# Reshaping a minibinder's interface with TsaE

The binder covered a patch of the tRNA threonylcarbamoyladenosine biosynthesis protein TsaE, from Bacteriovoracales, where methionine, proline and tyrosine side chains lay among acidic residues. Every structure and binding effect described here was computed, and none was measured.

Target sequence: MFDYKDVRHWKKVYQSDISNIIVELKESLKEPAIVVLNGPVGAGKTTFTNIFLGEDNSGSPTYSLINDCGEVVHADFYRLETAEEIMHLELPMYLEEKKYFLVEWGKDYIRDIYRELSDDFHYFQLDIESNEVKDGHDEASRNYFLKKIIF

Starting binder, 94 residues: NEERRAELIWRIKRILRRIKLLLYLLRVLRSNRGGSSSSSSSSSSSYRRFKRQILNAYRRANSKGRKKLRKKYRRMIVRLIRKAKKLIKKLKKL

Backbone model:
Amino acid sequence: MFDYKDVRHWKKVYQSDISNIIVELKESLKEPAIVVLNGPVGAGKTTFTNIFLGEDNSGSPTYSLINDCGEVVHADFYRLETAEEIMHLELPMYLEEKKYFLVEWGKDYIRDIYRELSDDFHYFQLDIESNEVKDGHDEASRNYFLKKIIF
Amino acid sequence: NEERRAELIWRIKRILRRIKLLLYLLRVLRSNRGGSSSSSSSSSSSYRRFKRQILNAYRRANSKGRKKLRKKYRRMIVRLIRKAKKLIKKLKKL
């Protein structure tokens, strides 16, 4: 069991502003950091990840759970079926010398990730939610809530 | 106390396995030999994926890139040895 501590939030963020939010988010993290992206389908987890990575990783991740993207590793655990599969990924070897580990669909596996990485990383969760589209806007804004995970 | 001891032993064994893999890969990469046998038990599919990824990265790299990869893997081994020593110390205190 673990708790959360509020760190920072951003509200009413449009897609063109996400890169600025990422700068502020990186300032709020303690490196090396794991960021579990949490939100329902369509909340914008993948959009956030792509902007975070800088779009230079347009490789094909369809057969890979984990992508090495320079100083960042990105994982999408949507297709995992058991927590045992986390142990088979060899996370410590992927994350050697990395600054950030971004995990989509990782909320259910936080304990298993911690067992593999322990105190080598600082653990955060980013809760992402979409707002309703307002008059005069073509897209919904989003809210981002950064929390530290306390084990 | 028995559960903490078992957890430490489990973690140490996993670190030692990773060290062995890296040492084997450094030996293979130095000889520029392709492909490793996949005759290990079926419980290590992620292990084979990681190993394949390293070999592919090495094959695709030029001479300078290969040197950087070997240096990276040697640094990983040193770090893993340090972690194992720390855990062994904890185990001896139990």

The binder's three helices gathered around target Met93, while its basic side chains paired with target Glu90, Glu96, Glu97, Glu116 and Asp120. Each variant was built on, and compared with, the best design so far, called the baseline.

## Around target Met93

The first substitution, Met76Phe, replaced a methionine in binder helix 3 that rested against target Met93 and Glu96. Predicted affinity rose sharply, and this variant became the baseline. Phe76 kept both contacts and added target Pro92, although binder Gln53 lost its hydrogen bond to target Tyr94. The broad, rigid ring probably covered this nonpolar patch better than a flexible chain did.

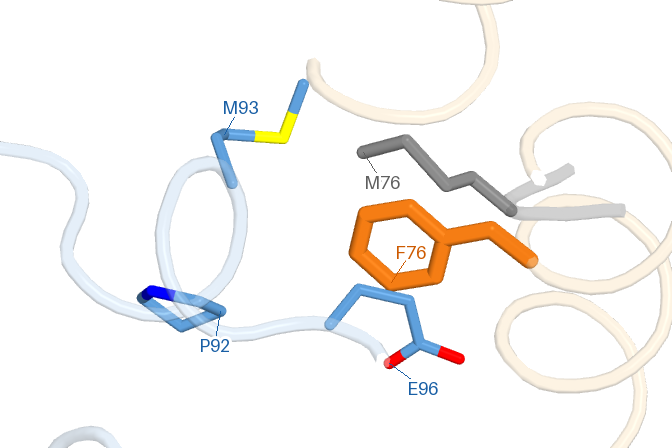
Met76Phe beside target Pro92, Met93 and Glu96, with the old side chain gray, the new one orange and target residues blue. Dashes in these pictures mark polar contacts in a single prediction; only those that persist from model to model count as bonds in the text.

The next variant combined Arg17His, Phe50Tyr and Arg70Met. In the binder, Arg17 had formed a salt bridge with target Glu90, Phe50 had lain against target Met93 and Tyr94, and Arg70 had made no lasting contact. The variant was predicted to bind much more weakly and was dropped. Tyr50 added a hydrogen bond to the target Met93 backbone, but His17 only grazed target Glu90. Losing that salt bridge was a plausible cause, though it was not tested separately.

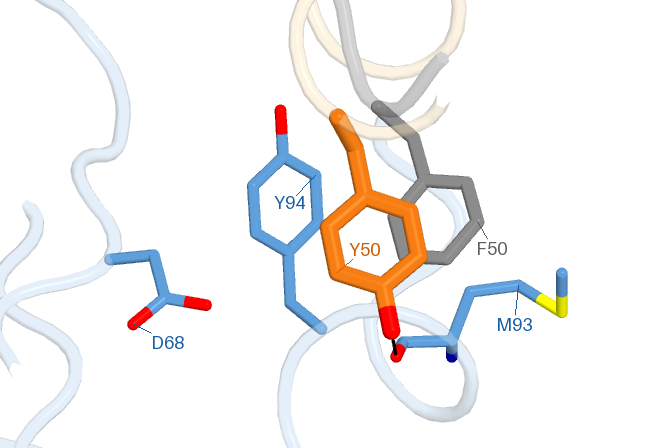
Phe50Tyr with target Asp68, Met93 and Tyr94.

## Helix 1 and its neighbors

Arg18Tyr came with Ser46Gln. Arg18, in binder helix 1, had bridged target Glu90 and Glu116 while lying across Pro92 and Met93, and Ser46, in the binder's loop, had touched target His88. Predicted affinity fell steeply, leaving the baseline in place. No reliable bound arrangement emerged, perhaps because neutral tyrosine could not replace arginine's charge pairing.

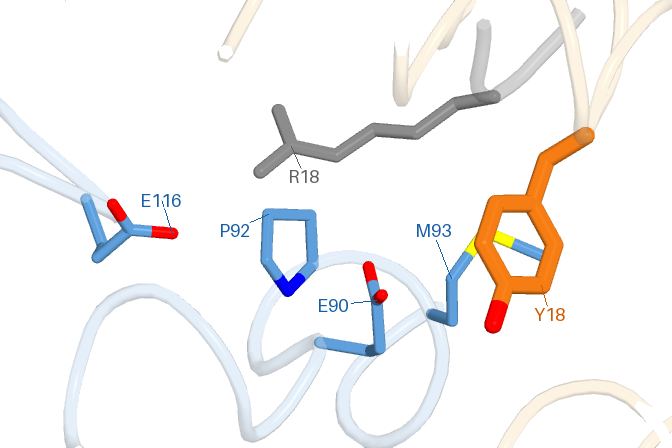
Arg18Tyr among target Glu90, Pro92, Met93 and Glu116.

Arg18Phe changed the same arginine, alongside Leu21Met at a binder leucine that had touched target Met93. This pair was predicted to bind far more weakly and was set aside. The binder could not be placed with confidence, and the missing positive charge was again a suspect.

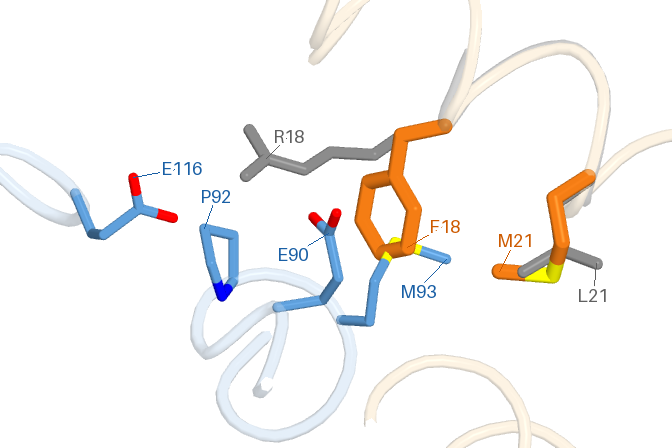
Arg18Phe and Leu21Met overlaid on the earlier pose, with target Glu90, Pro92, Met93 and Glu116.

Glu7Asp shortened the binder's salt-bridge partner for target Arg115, while Gln53His replaced a helix 2 residue that had hydrogen-bonded to the target Ile66 backbone. Predicted affinity fell, and neither was kept. Asp7 preserved the salt bridge, whereas His53 gave up the hydrogen bond and leaned on target Asp68 and Tyr94. Either that exchange or the shorter reach of aspartate may have been responsible.

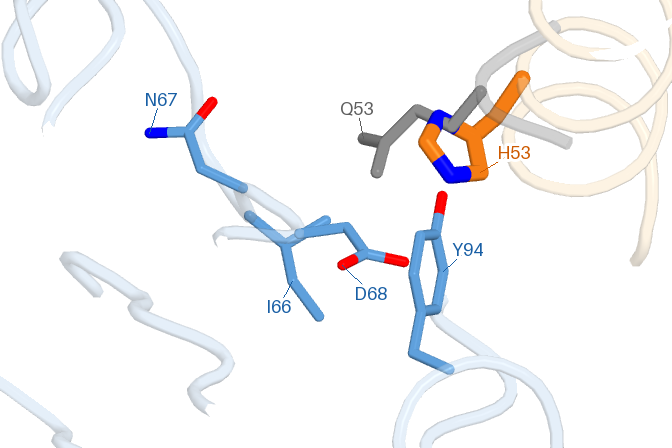
Gln53His near target Ile66, Asn67, Asp68 and Tyr94.

Leu22Val was paired with Phe50Tyr. Both original binder residues had contacted target Met93, and the phenylalanine also met target Tyr94. The variant was predicted to bind more tightly, so both substitutions joined Phe76 in the baseline. Val22 and Tyr50 retained those contacts, and Tyr50 hydrogen-bonded to the target Met93 backbone. The backbone of binder Ser46 also bonded to target Tyr94, while binder Leu21 lost touch with target Met93. Tyrosine's hydroxyl may have helped, but it had also appeared in a failed combination, so the credit belonged to the pair.

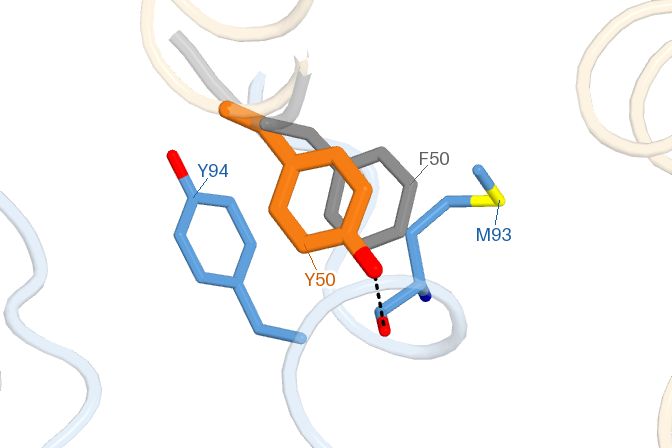
Phe50Tyr against target Met93 and Tyr94.

Trp10Gln and Arg18Ile altered binder helix 1, where the tryptophan had covered target Met87 and Arg115 and the arginine had paired with target Glu90 and Glu116. A large fall in predicted affinity ruled them out. No dependable complex was obtained, and the loss of aromatic surface and of charge could both have contributed.

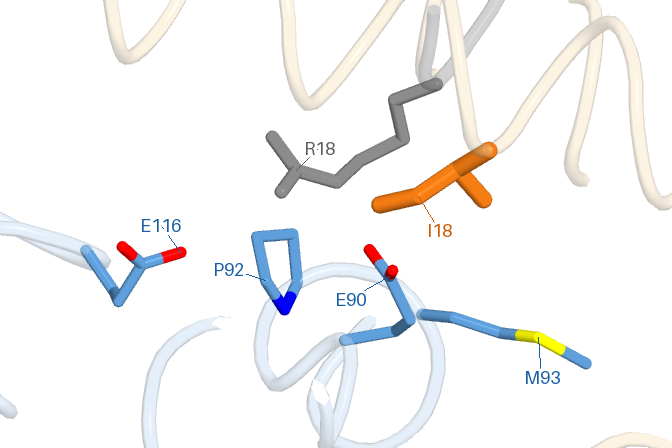
Arg18Ile with target Glu90, Pro92, Met93 and Glu116.

Arg18Phe was then made alone, at the binder position spanning target Glu90, Pro92, Met93 and Glu116. Predicted affinity fell sharply, and the arginine stayed. This substitution was enough to leave the binding mode uncertain. A ring might suit the nonpolar neighbors, but the glutamates apparently needed a positive partner.

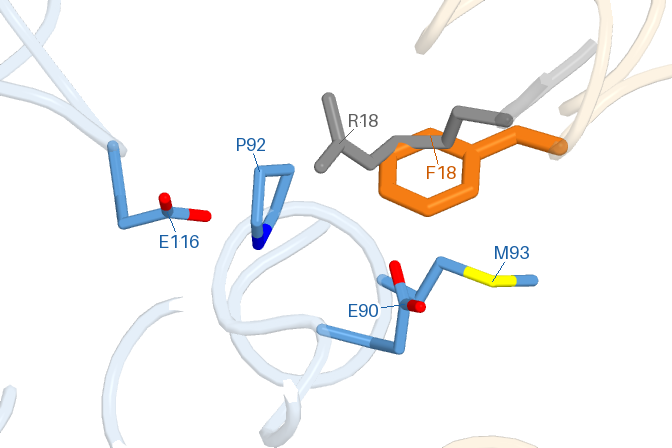
Arg18Phe facing target Glu90, Pro92, Met93 and Glu116.

Arg4Glu reversed a charge near the start of binder helix 1, at a residue with no stable target contact. Predicted affinity was essentially unchanged, and the baseline was retained. Glu4 found no partner either, suggesting that charge mattered little this far from the interface.

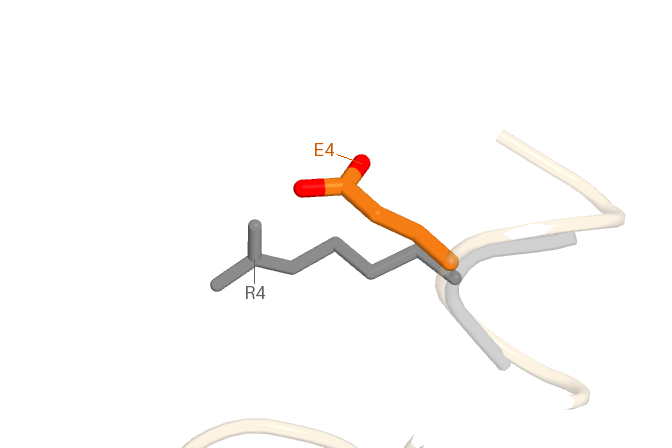
Arg4Glu, with no target residue near enough to draw.

Val22Glu, Ser44His and Tyr50Leu were introduced together. Binder Val22 had touched target Met93, binder Ser44 had bonded to the target His88 backbone, and binder Tyr50 had engaged target Met93 and Tyr94. The combination was predicted to bind much more weakly and was discarded. Without a trustworthy pose, the cause stayed open, although an acid beside a methionine and the loss of tyrosine's ring and hydroxyl were both plausible liabilities.

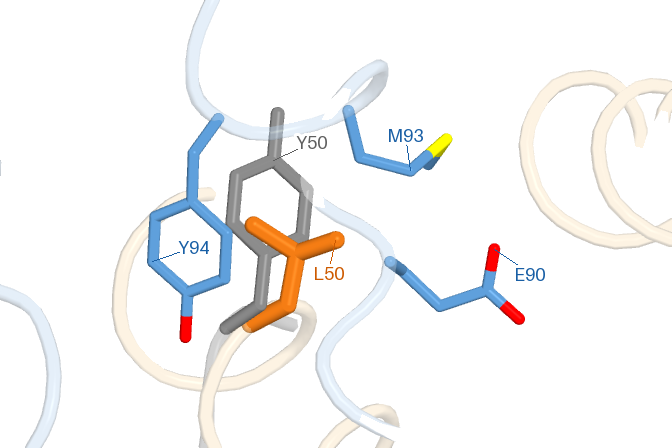
Tyr50Leu overlaid on the earlier pose, with target Glu90, Met93 and Tyr94.

Arg14Leu replaced a binder helix 1 arginine that had paired with target Glu90 and Glu116, touched target Met87 and bonded to its backbone. Predicted affinity fell a long way, so Arg14 remained. No convincing placement was found, probably because leucine's side chain could supply neither salt bridges nor a hydrogen bond.

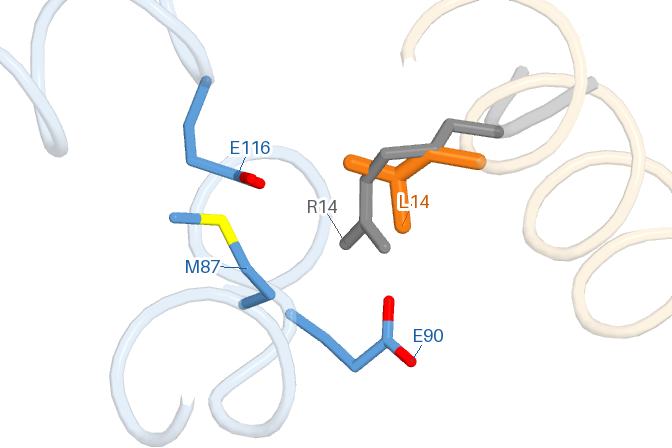
Arg14Leu beside target Met87, Glu90 and Glu116.

Another variant carried Glu7Arg, Arg18Glu and Tyr47Phe. Binder Glu7 had paired with target Arg115, and binder Arg18 with target Glu90 and Glu116, while binder Tyr47 had only brushed target His88, Glu90 and Met93. It was predicted to bind far more weakly and was not pursued. Its position on the target was unresolved, but in the baseline arrangement both reversals would have set like charges face to face.

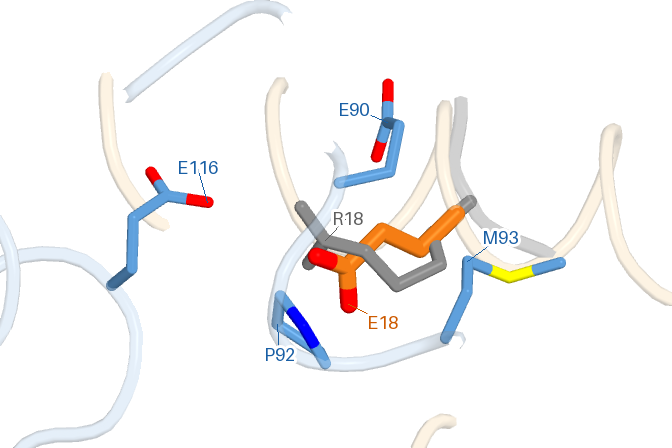
Arg18Glu overlaid on the earlier pose, with target Glu90, Pro92, Met93 and Glu116.

## The binder's loop and the edge near target Glu96

Ala6Lys, Leu21Met and Tyr47Gly followed. Binder Ala6 had lacked a steady partner, binder Leu21 now rested on target Glu90, and the loop tyrosine had made only glancing contacts. Predicted affinity rose, and all three entered the baseline. Lys6 remained free, Met21 reached both target Glu90 and Met93, and Gly47 made a backbone-to-backbone hydrogen bond with target His88.

Nearby, binder Ser45 and Ser46 bonded to target His88 and Glu90, respectively, and binder Arg49 met target Leu65. The earlier hydrogen bonds from binder Ser46 and Tyr50 were lost. Glycine's flexibility may have let the loop settle against the target, though its share of the gain was not isolated.

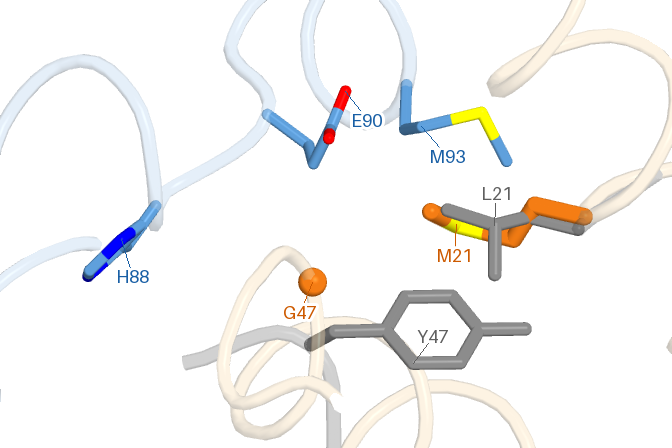
Tyr47Gly and Leu21Met with target His88, Glu90 and Met93.

Lys72Glu changed a binder helix 3 lysine that had sat near the like charge of target Lys98, touched target Glu96 and Glu97, and bonded to the Glu96 backbone. Predicted affinity fell heavily, and the lysine was kept. No reliable complex emerged. Repulsion from the target glutamates probably outweighed any attraction to the neighboring lysine.

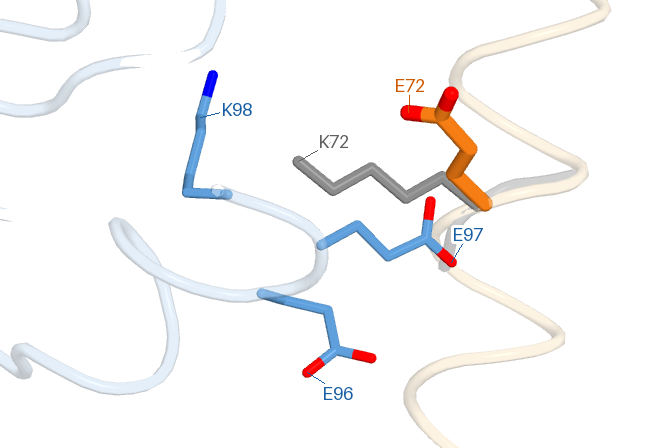
Lys72Glu overlaid on the earlier pose, with target Glu96, Glu97 and Lys98.

Ser46Asn enlarged a binder loop residue that had touched target His88 and bonded to target Glu90. Predicted affinity held about level, so the baseline stood. Asn46 lay against target Leu89 instead, and binder Gln53 traded target Tyr94 for the target Asp68 backbone. These and other shifts seemed to cancel out.

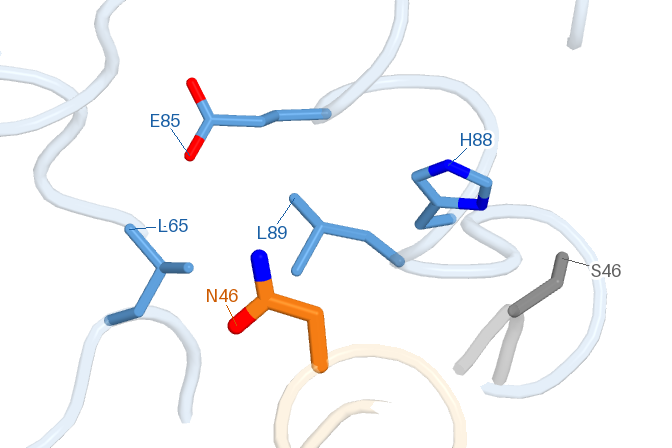
Ser46Asn with target Leu65, Glu85, His88 and Leu89, the old binder overlaid on the new pose.

## Side chains over target Pro92 and Met93

Arg18Phe was combined with Tyr50Phe, changing the binder arginine between target Glu90 and Glu116 and the binder ring against target Met93 and Tyr94. The variant was predicted to bind much more weakly and was rejected. It gave no credible pose, as with Arg18Phe alone, and so revealed little about the tyrosine hydroxyl.

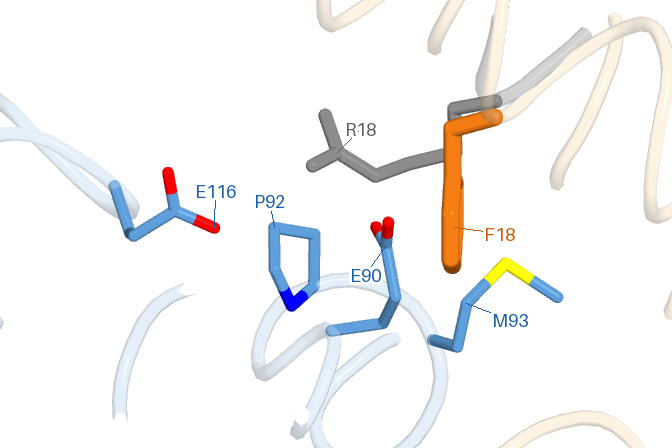
Arg18Phe overlaid on the earlier pose, with target Glu90, Pro92, Met93 and Glu116.

Phe76Arg replaced the binder ring covering target Pro92, Met93 and Glu96. Predicted affinity fell, and Phe76 stayed. Arg76 gained a salt bridge to target Glu96 and a hydrogen bond to the target Met93 backbone, but no longer reached Pro92. Binder Lys72 also lost its hold on target Glu96 and Glu97. The new polar contacts apparently did not repay those losses.

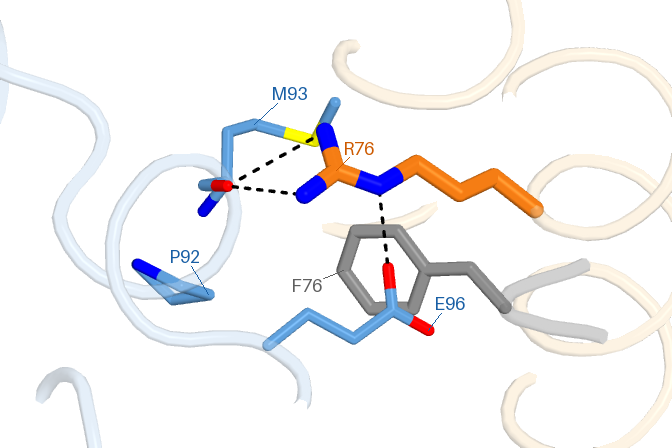
Phe76Arg beside target Pro92, Met93 and Glu96.

Val22Ala trimmed a binder helix 1 side chain that had pressed against target Met93. This variant was predicted to bind more weakly and was not carried forward. Ala22 scarcely reached the methionine, and binder Phe76 lost contact with target Pro92, suggesting that alanine was too small to support the nonpolar cluster.

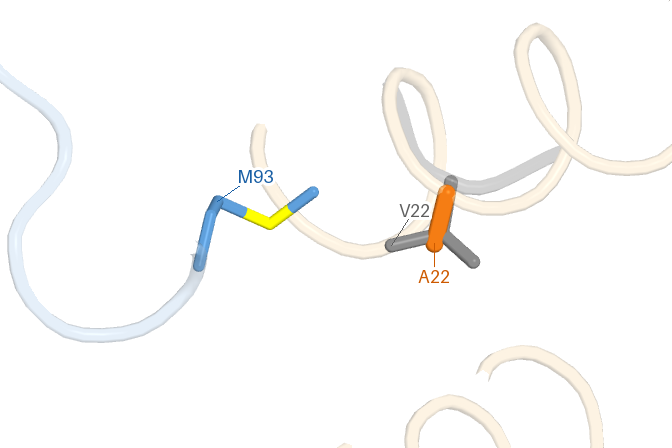
Val22Ala next to target Met93.

## The whole interface

The best design carried Ala6Lys, Leu21Met, Leu22Val, Tyr47Gly, Phe50Tyr and Met76Phe. It was predicted to bind far more tightly than the starting binder, with a confidently modelled interface.

Final sequence: NEERRKELIWRIKRILRRIKMVLYLLRVLRSNRGGSSSSSSSSSSSGRRYKRQILNAYRRANSKGRKKLRKKYRRFIVRLIRKAKKLIKKLKKL

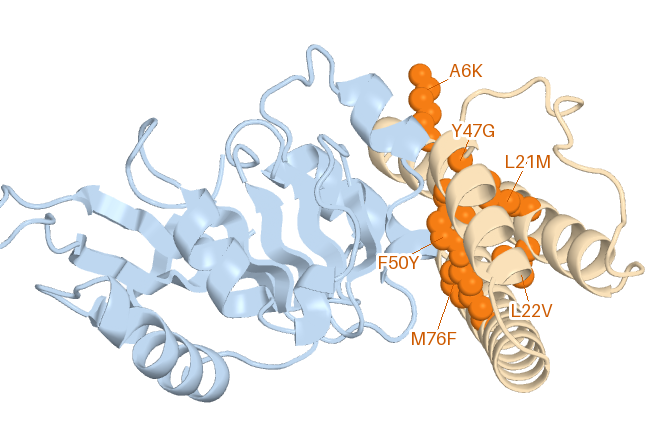
The final complex, with the target pale blue, the binder pale orange and the side chains that differ from the start as orange spheres.

The predictions favored nonpolar cover over target Pro92, Met93 and Tyr94: phenylalanine at binder position 76, a hydrophobic residue larger than alanine at 22 and, less certainly, an aromatic ring at 50. Binder Met21 and Gly47 were favored only as part of a combination.

Around that center, they favored arginine at binder positions 14 and 18, facing target Glu90 and Glu116, and lysine at 72, beside target Glu96 and Glu97. The changes to avoid were exchanging those arginines for hydrophobic residues, placing an acid at 72, and giving up close nonpolar packing, even in return for a new salt bridge.